The target is a DM13 domain-containing protein from Cyanobacteriota, possibly a single domain of it: MGAFSGTNDHTTSGNVGVAIIAGVGGDLAFQNFTTDAEGELNGYLTINGDLSKQTVDLGPLPAVEGSFNVSFPGDTDISLFDTVVVATGETGVGAARVP

The starting binder is a nanobody: QVQLVESGGGLVQPGGSLRLSCAASGSIAPLSRRGWYRQAPGKQRELVAHIGRSGSTKYADSVKGRFTISRDNAKNTVYLQMNSLKPEDTAVYYCNEEAGKFDLDDGPFEYRISSWGQGTQVTVSS

The predicted pose of the binder on its target:
Amino acid sequence: MGAFSGTNDHTTSGNVGVAIIAGVGGDLAFQNFTTDAEGELNGYLTINGDLSKQTVDLGPLPAVEGSFNVSFPGDTDISLFDTVVVATGETGVGAARVP
Amino acid sequence: QVQLVESGGGLVQPGGSLRLSCAASGSIAPLSRRGWYRQAPGKQRELVAHIGRSGSTKYADSVKGRFTISRDNAKNTVYLQMNSLKPEDTAVYYCNEEAGKFDLDDGPFEYRISSWGQGTQVTVSS
């Protein structure tokens, strides 16, 4: 499980891990997630937190706090990505490494 | 990789107007911020304006009230409307994309320029 770090402008915390089901796809499991950011939050799988490189758009998060799962497409090569970024429509509000 | 193409530059008299366009194609970064910079001969490239995905804007002091940046997300195109042009506005105008990066080890989320266009010349002279 990787721990979320926030930004200078946002406090974000919680943990995230990956569960892979061979041949089906997988989930990102968010644990005790919270943020002071308001509005809809979107998730991205990234390389080293870098939105200029290859990303997977996870879409809107199903919740803005607590514990929940987020599916990613079954054709995703998860081994290419190492960091989850959570963002509003304007800015990143938190990121966590995923083992 | 994103490809950025500027258009709309040209020669105009002082007091005139031009509208620059910057079309983006290819791999556009999520949460990208788009900007216009300009470079006069012998000078460093300087910010003119930038616009965030939700439409938030920032302008250099030298262009406030005369230039307007806007964004059409459906067309992946950013515009710079330039009014009341002065000879001092003569430069090559470059559009860019800025993409966000978290640096979990060293710092917070930052926008960094990830791509530049080839530039379009704007010349303001009598």

Residues are numbered sequentially along each chain, not by an antibody scheme. The site combines the target's Asn48 to Ser52 loop, a turn at Gly89 and Glu90, and the strand from Thr91 to Arg97, with neighbours such as Thr7, Tyr44 and Val85. The nanobody's CDR1 lies against target Tyr44 and Leu51, CDR2 meets the turn, and CDR3 spans the loop and strand.

All structures and binding outcomes here come from computation, and none has been measured. Each design is made from and compared with the baseline, the best design so far, which is initially the starting nanobody.

## Phe109 to Asn

What happens when Phe109, in the binder's CDR3, becomes Asn? The design ranks far lower. Phe109 rests against target Leu51, Thr91 and Gly92, whereas the Asn design has no reliable placement on the target. A small polar amide is probably a poor substitute for a ring covering this partly nonpolar surface.

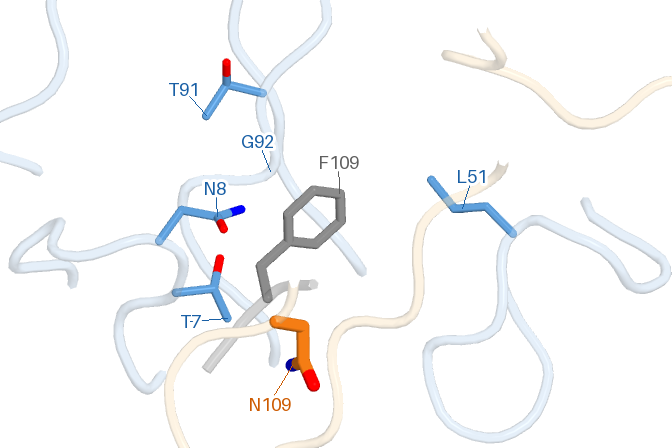
Phe109 to Asn, with the old side chain gray, the new one orange, and target residues including Leu51, Thr91 and Gly92 blue. Only one of the repeated predictions is pictured each time, with dashes for its possible hydrogen bonds; only those that persist from model to model count as bonds in the text.

## Phe109 to Tyr

How does binder Phe109 to Tyr, which keeps the ring, compare? It is predicted to bind far more weakly than the baseline. The complex is too uncertain to assign new contacts. Since Tyr adds only a hydroxyl, the space beside target Leu51, Thr91 and Gly92 may leave little room for extra length or polarity.

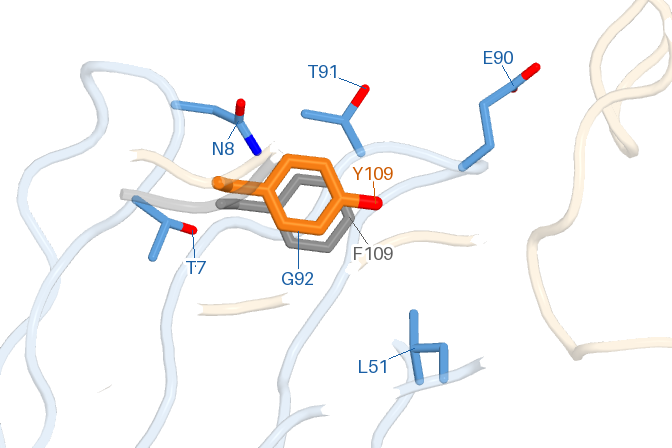
Phe109 to Tyr beside target Leu51, Glu90, Thr91 and Gly92.

## Tyr111 to Leu

Further along CDR3, what does Tyr111 to Leu do? The modelled interface deteriorates sharply. Binder Tyr111 hydrogen-bonds to the backbone of target Glu90, which a Leu side chain cannot do. Losing that bond is a plausible cause, although the new design yields no dependable pose to inspect.

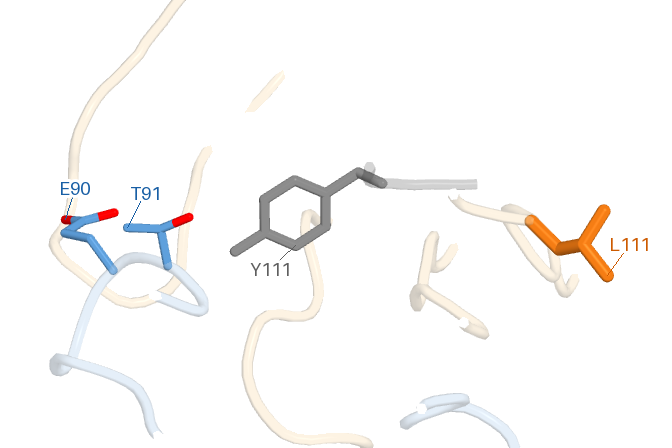
Tyr111 to Leu, laid onto the earlier pose, with target Glu90 and Thr91.

## Tyr111 to Ile

And if binder Tyr111 becomes Ile? This design ranks lower than the baseline, and its placement is uncertain. Like Leu, Ile offers hydrocarbon bulk but no hydroxyl for the backbone of target Glu90. Both mutations also remove the ring, so they cannot separate its value from that of the hydrogen bond.

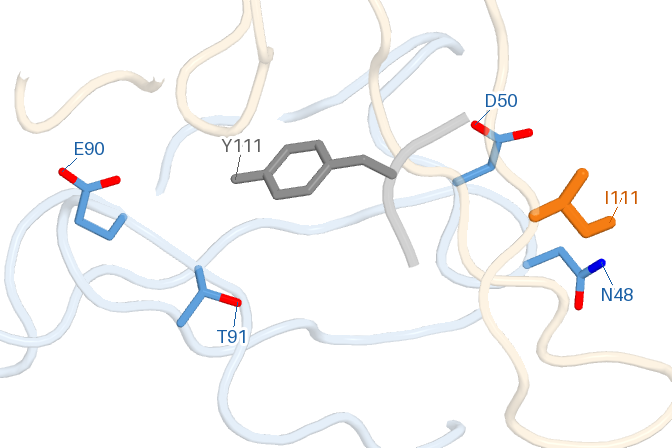
Tyr111 to Ile, overlaid on the earlier pose, with target Asn48, Asp50, Glu90 and Thr91.

## Leu104 to Arg

What follows from Leu104 to Arg in CDR3? The mutation is predicted to diminish binding greatly. Binder Leu104 lies against target Ala95 and Arg97, and no convincing complex emerges with its replacement. A long, positive side chain would likely fit this contact poorly and could be repelled by target Arg97.

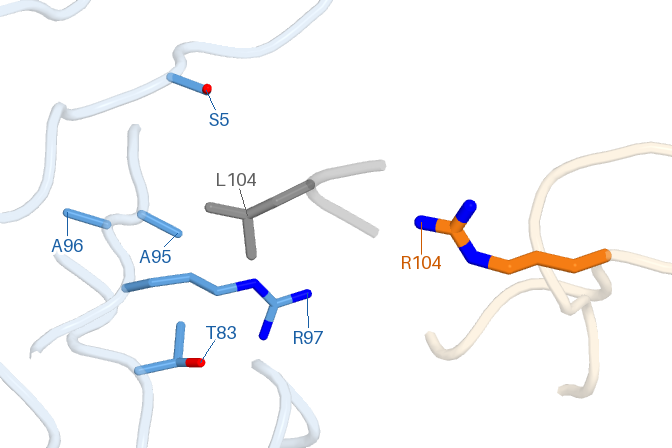
Leu104 to Arg, placed on the earlier pose, near target Thr83, Ala95 and Arg97.

## Phe109 to Gln

Where does binder Phe109 to Gln rank? It ranks lower, with no trustworthy pose. Gln is longer than Asn, but still lacks the flat nonpolar face that Phe presents to target Leu51, Thr91 and Gly92. All three replacements add polarity, suggesting that this patch prefers a plain hydrophobic ring.

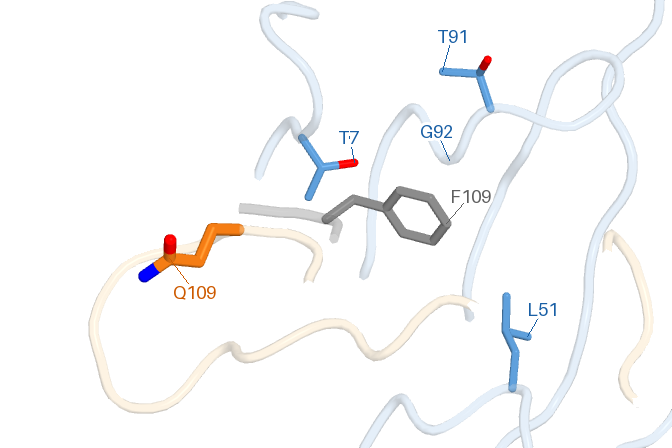
Phe109 to Gln among target Thr7, Leu51, Thr91 and Gly92.

## Gly100 to Leu

What is the effect of Gly100 to Leu in CDR3? The design ranks about the same, and the baseline stays. The backbone hydrogen bond between binder residue 100 and target Leu51 survives, and the new side chain also touches Leu51.

Elsewhere, binder Arg53 and Glu110 gain hydrogen bonds to target Glu90 and Gly92, respectively. However, binder Ser54 loses its side-chain bond and packing with Glu90, and binder Leu31 leaves target Gly89. The gains and losses may roughly cancel.

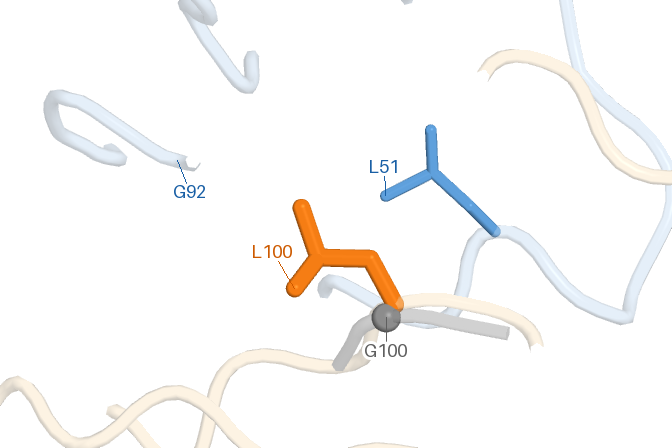
Gly100 to Leu with target Leu51 and Gly92.

## Phe102 to Tyr

How does the design respond to Phe102 to Tyr in CDR3? It is predicted to bind more weakly. Binder Phe102 nestles against target Gly6, Thr7, Val85 and the stretch from Gly92 to Ala95, while its backbone bonds to that of target Gly49.

Tyr keeps that bond, adds one to the backbone of target Gly92 and touches Leu51, but gives up Gly6 and Val93 through Ala95. Binder Phe109 also loses target Leu51 and Thr91. Accommodating the hydroxyl seems to cost more in packing than the new contacts return.

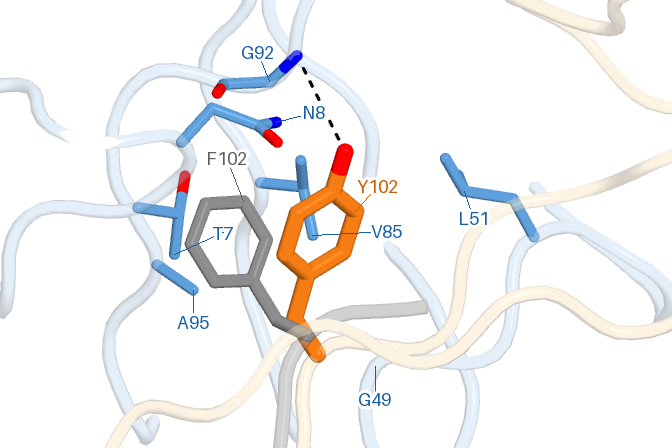
Phe102 to Tyr amid target Thr7, Gly49, Leu51, Val85, Gly92 and Ala95.

## Phe102 to Asn

What if binder Phe102 becomes Asn instead? The modelled interface deteriorates severely, leaving no reliable pose. Asn is probably too small and polar to cover the surface formed by target Val85 and Gly92 to Ala95. Glycines leave a strand's backbone exposed, which can make a good seat for a flat ring.

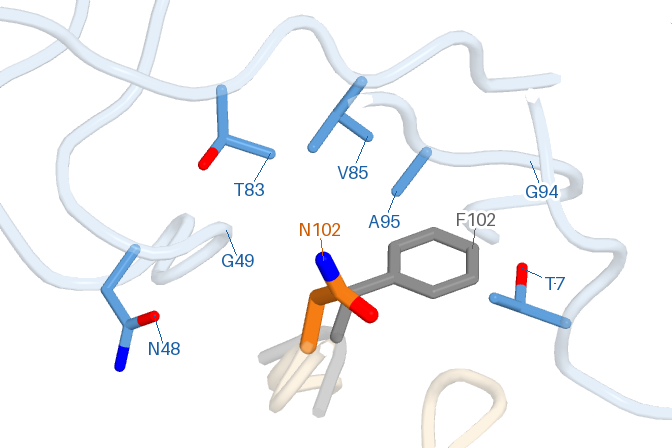
Phe102 to Asn with target Thr7, Gly49, Val85, Gly94 and Ala95.

## Gly100 to Phe

How does Gly100 to Phe in CDR3 fare? It ranks lower. The backbone bond to target Leu51 persists, but the ring finds no steady packing. Although CDR2 gains hydrogen bonds to target Tyr44 and Glu90, binder Phe102 loses target Val93 and binder Phe109 loses target Leu51. The ring may disturb these neighbours in a way Leu does not.

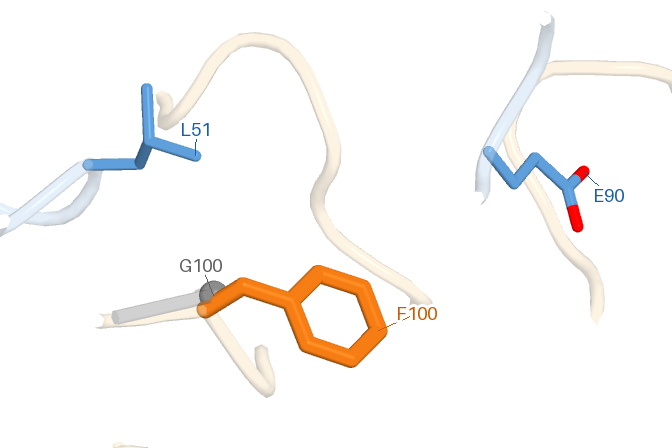
Gly100 to Phe with target Leu51 and Glu90.

## Asp105 to Thr

What comes of Asp105 to Thr in CDR3? Predicted binding is far weaker. Binder Asp105 has no steady contact with the target, and the Thr design cannot be placed with confidence, so contacts do not explain the result. Asp may help shape the loop that carries binder Phe102 and Leu104.

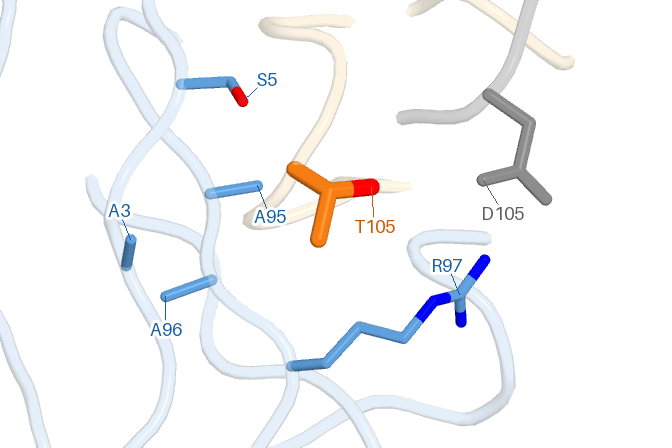
Asp105 to Thr, laid onto the earlier pose, with target Ser5, Ala95 and Arg97.

## Ser54 to Glu

In CDR2, what does Ser54 to Glu do? It is predicted to diminish binding. Binder Ser54 touches target Glu90 and hydrogen-bonds to it through both backbone and side chain. The new pose is uncertain, but putting another carboxylate beside Glu90 would be expected to cause repulsion.

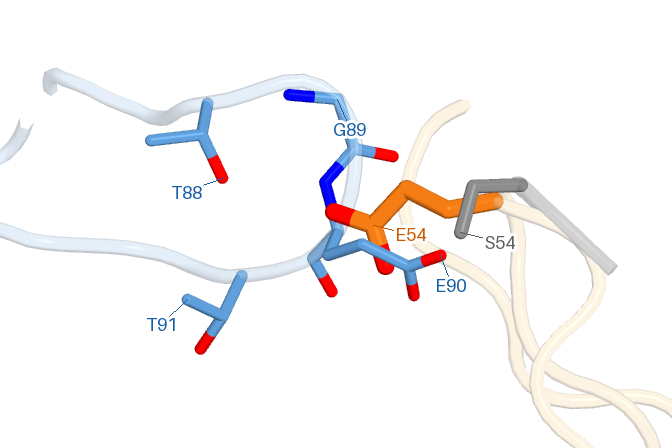
Ser54 to Glu, overlaid on the earlier pose, beside target Thr88 to Thr91.

## Leu104 to Thr

Back in CDR3, where does Leu104 to Thr leave the design? It ranks far lower and has no well-defined pose. Thr is shorter and more polar than Leu and may fail to cover target Ala95 and Arg97. Together with the Arg result, this suggests a need for nonpolar bulk here.

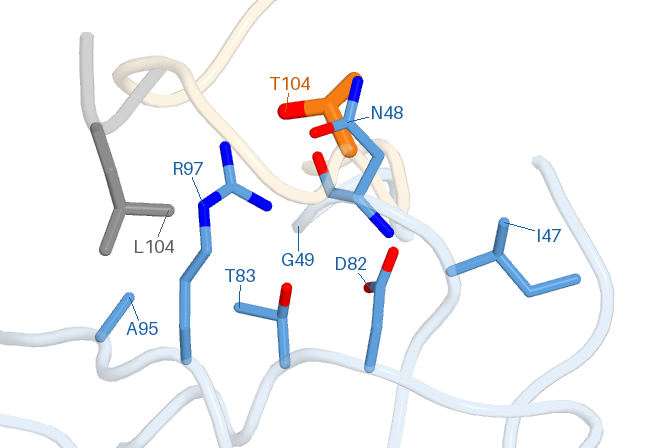
Leu104 to Thr, placed on the earlier pose, with target Asn48, Thr83, Ala95 and Arg97.

## Gly55 to Leu

What happens with Gly55 to Leu in CDR2? The design is predicted to bind more weakly. Binder Gly55 only grazes target Glu90, and the Leu design gives no dependable complex, so contacts say little. Glycine may permit a backbone turn that Leu would strain.

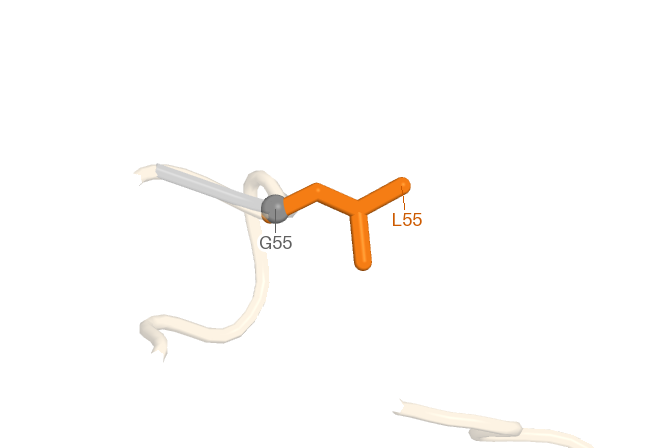
Gly55 to Leu, laid onto the earlier pose, with no target residue near enough to draw.

## Ser54 to Leu

What does Ser54 to Leu in CDR2 bring? The mutation is predicted to boost binding greatly, and this design becomes the baseline. Leu gives up the hydroxyl's bond to target Glu90 but keeps the backbone bond, and it rests against both Gly89 and Glu90.

Target Glu90 also gains hydrogen bonds from the backbones of binder Arg53 and Gly55 and the side chain of Ser56, while binder Leu31 loses target Gly89. Leu probably seats CDR2 against the turn so that its neighbours can surround Glu90, without the repulsion Glu would bring.

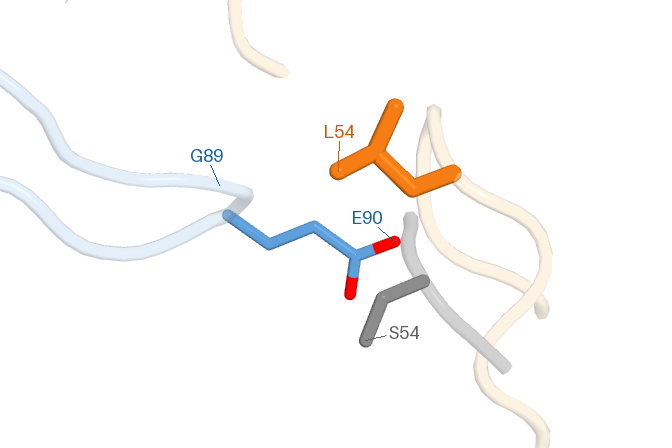
Ser54 to Leu beside target Gly89 and Glu90.

## Gly100 to Val

With Leu54 in place, how does binder Gly100 to Val fare? It ranks far lower than the new baseline. Val keeps the backbone bond to target Leu51 and adds packing there, and binder Asp105 gains a salt bridge with target Arg97.

Against that, binder Gly55 and Lys101 lose their hydrogen bonds to target Glu90 and Asn48, respectively, and binder Phe102 leaves target Gly6. Unlike Leu, Val branches right next to the backbone and may distort the loop, though the two are tested on different baselines.

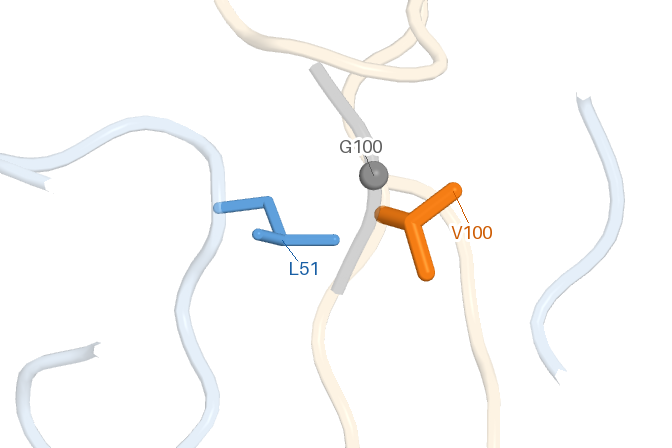
Gly100 to Val with target Leu51.

## Ser56 to Lys

What results from Ser56 to Lys in CDR2? The modelled interface deteriorates sharply. In the baseline, binder Ser56 hydrogen-bonds to target Glu90. Lys could in principle pair with that acid, yet no reliable pose appears. A short, well-placed hydroxyl seems to suit this spot better than a long side chain of complementary charge.

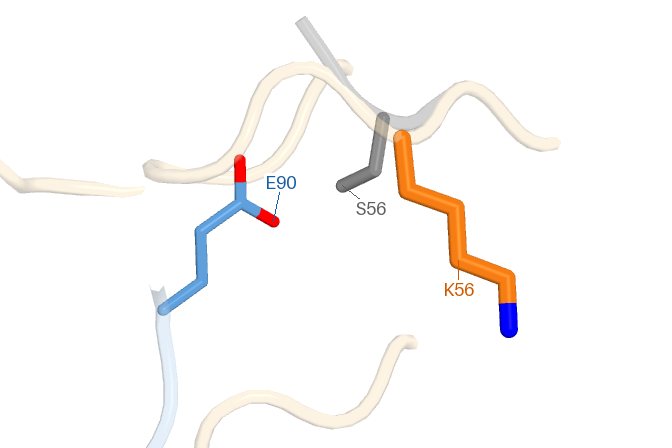
Ser56 to Lys, overlaid on the earlier pose, with target Glu90.

## Pro108 to Gly

How does Pro108 to Gly in CDR3 affect the design? It is predicted to bind more tightly and becomes the baseline, with Leu54 retained. Neither Pro nor Gly makes steady contact with the target, so the effect is presumably indirect.

Binder Pro30 now reaches target Asp57, and binder Ser56 adds a backbone bond to target Glu90, while binder Phe102 loses target Gly6. Removing proline's rigid ring may let CDR3 relax and the whole nanobody settle more favorably.

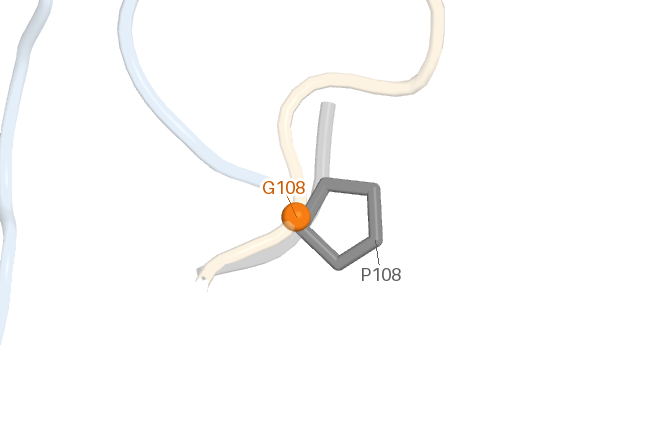
Pro108 to Gly, with no target residue close enough to draw.

## The resulting design

The best design overall carries Ser54 to Leu and Pro108 to Gly. It ranks far higher than the start, and its interface is predicted with confidence.

Its sequence is: QVQLVESGGGLVQPGGSLRLSCAASGSIAPLSRRGWYRQAPGKQRELVAHIGRLGSTKYADSVKGRFTISRDNAKNTVYLQMNSLKPEDTAVYYCNEEAGKFDLDDGGFEYRISSWGQGTQVTVSS

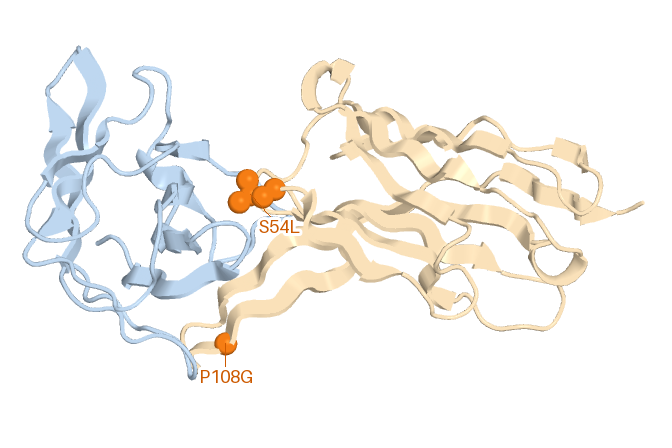
The whole final complex, with the target pale blue, the binder pale orange, and the Ser54 to Leu and Pro108 to Gly mutations as orange spheres.

## What this target wants

The predictions favor a binder that surrounds target Glu90 with hydrogen bonds. These come from the binder's backbone at Arg53 through Ser56, the Ser56 hydroxyl, and Tyr111, which reaches the Glu90 backbone. Nonpolar Leu is preferred at binder position 54, against the target's turn, with Gly at 55 and Ser at 56.

Along the target's strand, the predictions favor hydrophobic side chains: binder Phe102 over target Val85 and Gly92 to Ala95, binder Leu104 against target Thr83 and Ala95 to Arg97, and binder Phe109 on target Thr91 and Gly92. The backbones of binder Gly100 and Phe102 pair with target Leu51 and Gly49, while binder Pro30 and Leu31 cover target Tyr44 and Leu51. Asp at binder position 105 and Gly at 108 are favored despite lacking steady contacts, perhaps for their effect on loop shape.

In the binder, the predictions argue against polar replacements at 102, 104 and 109, even Tyr for Phe, and against aliphatic replacements for Tyr111. They also disfavor Glu at 54, Leu at 55, Lys at 56, Thr at 105, and Phe or Val at 100, where Leu is tolerated without a clear gain.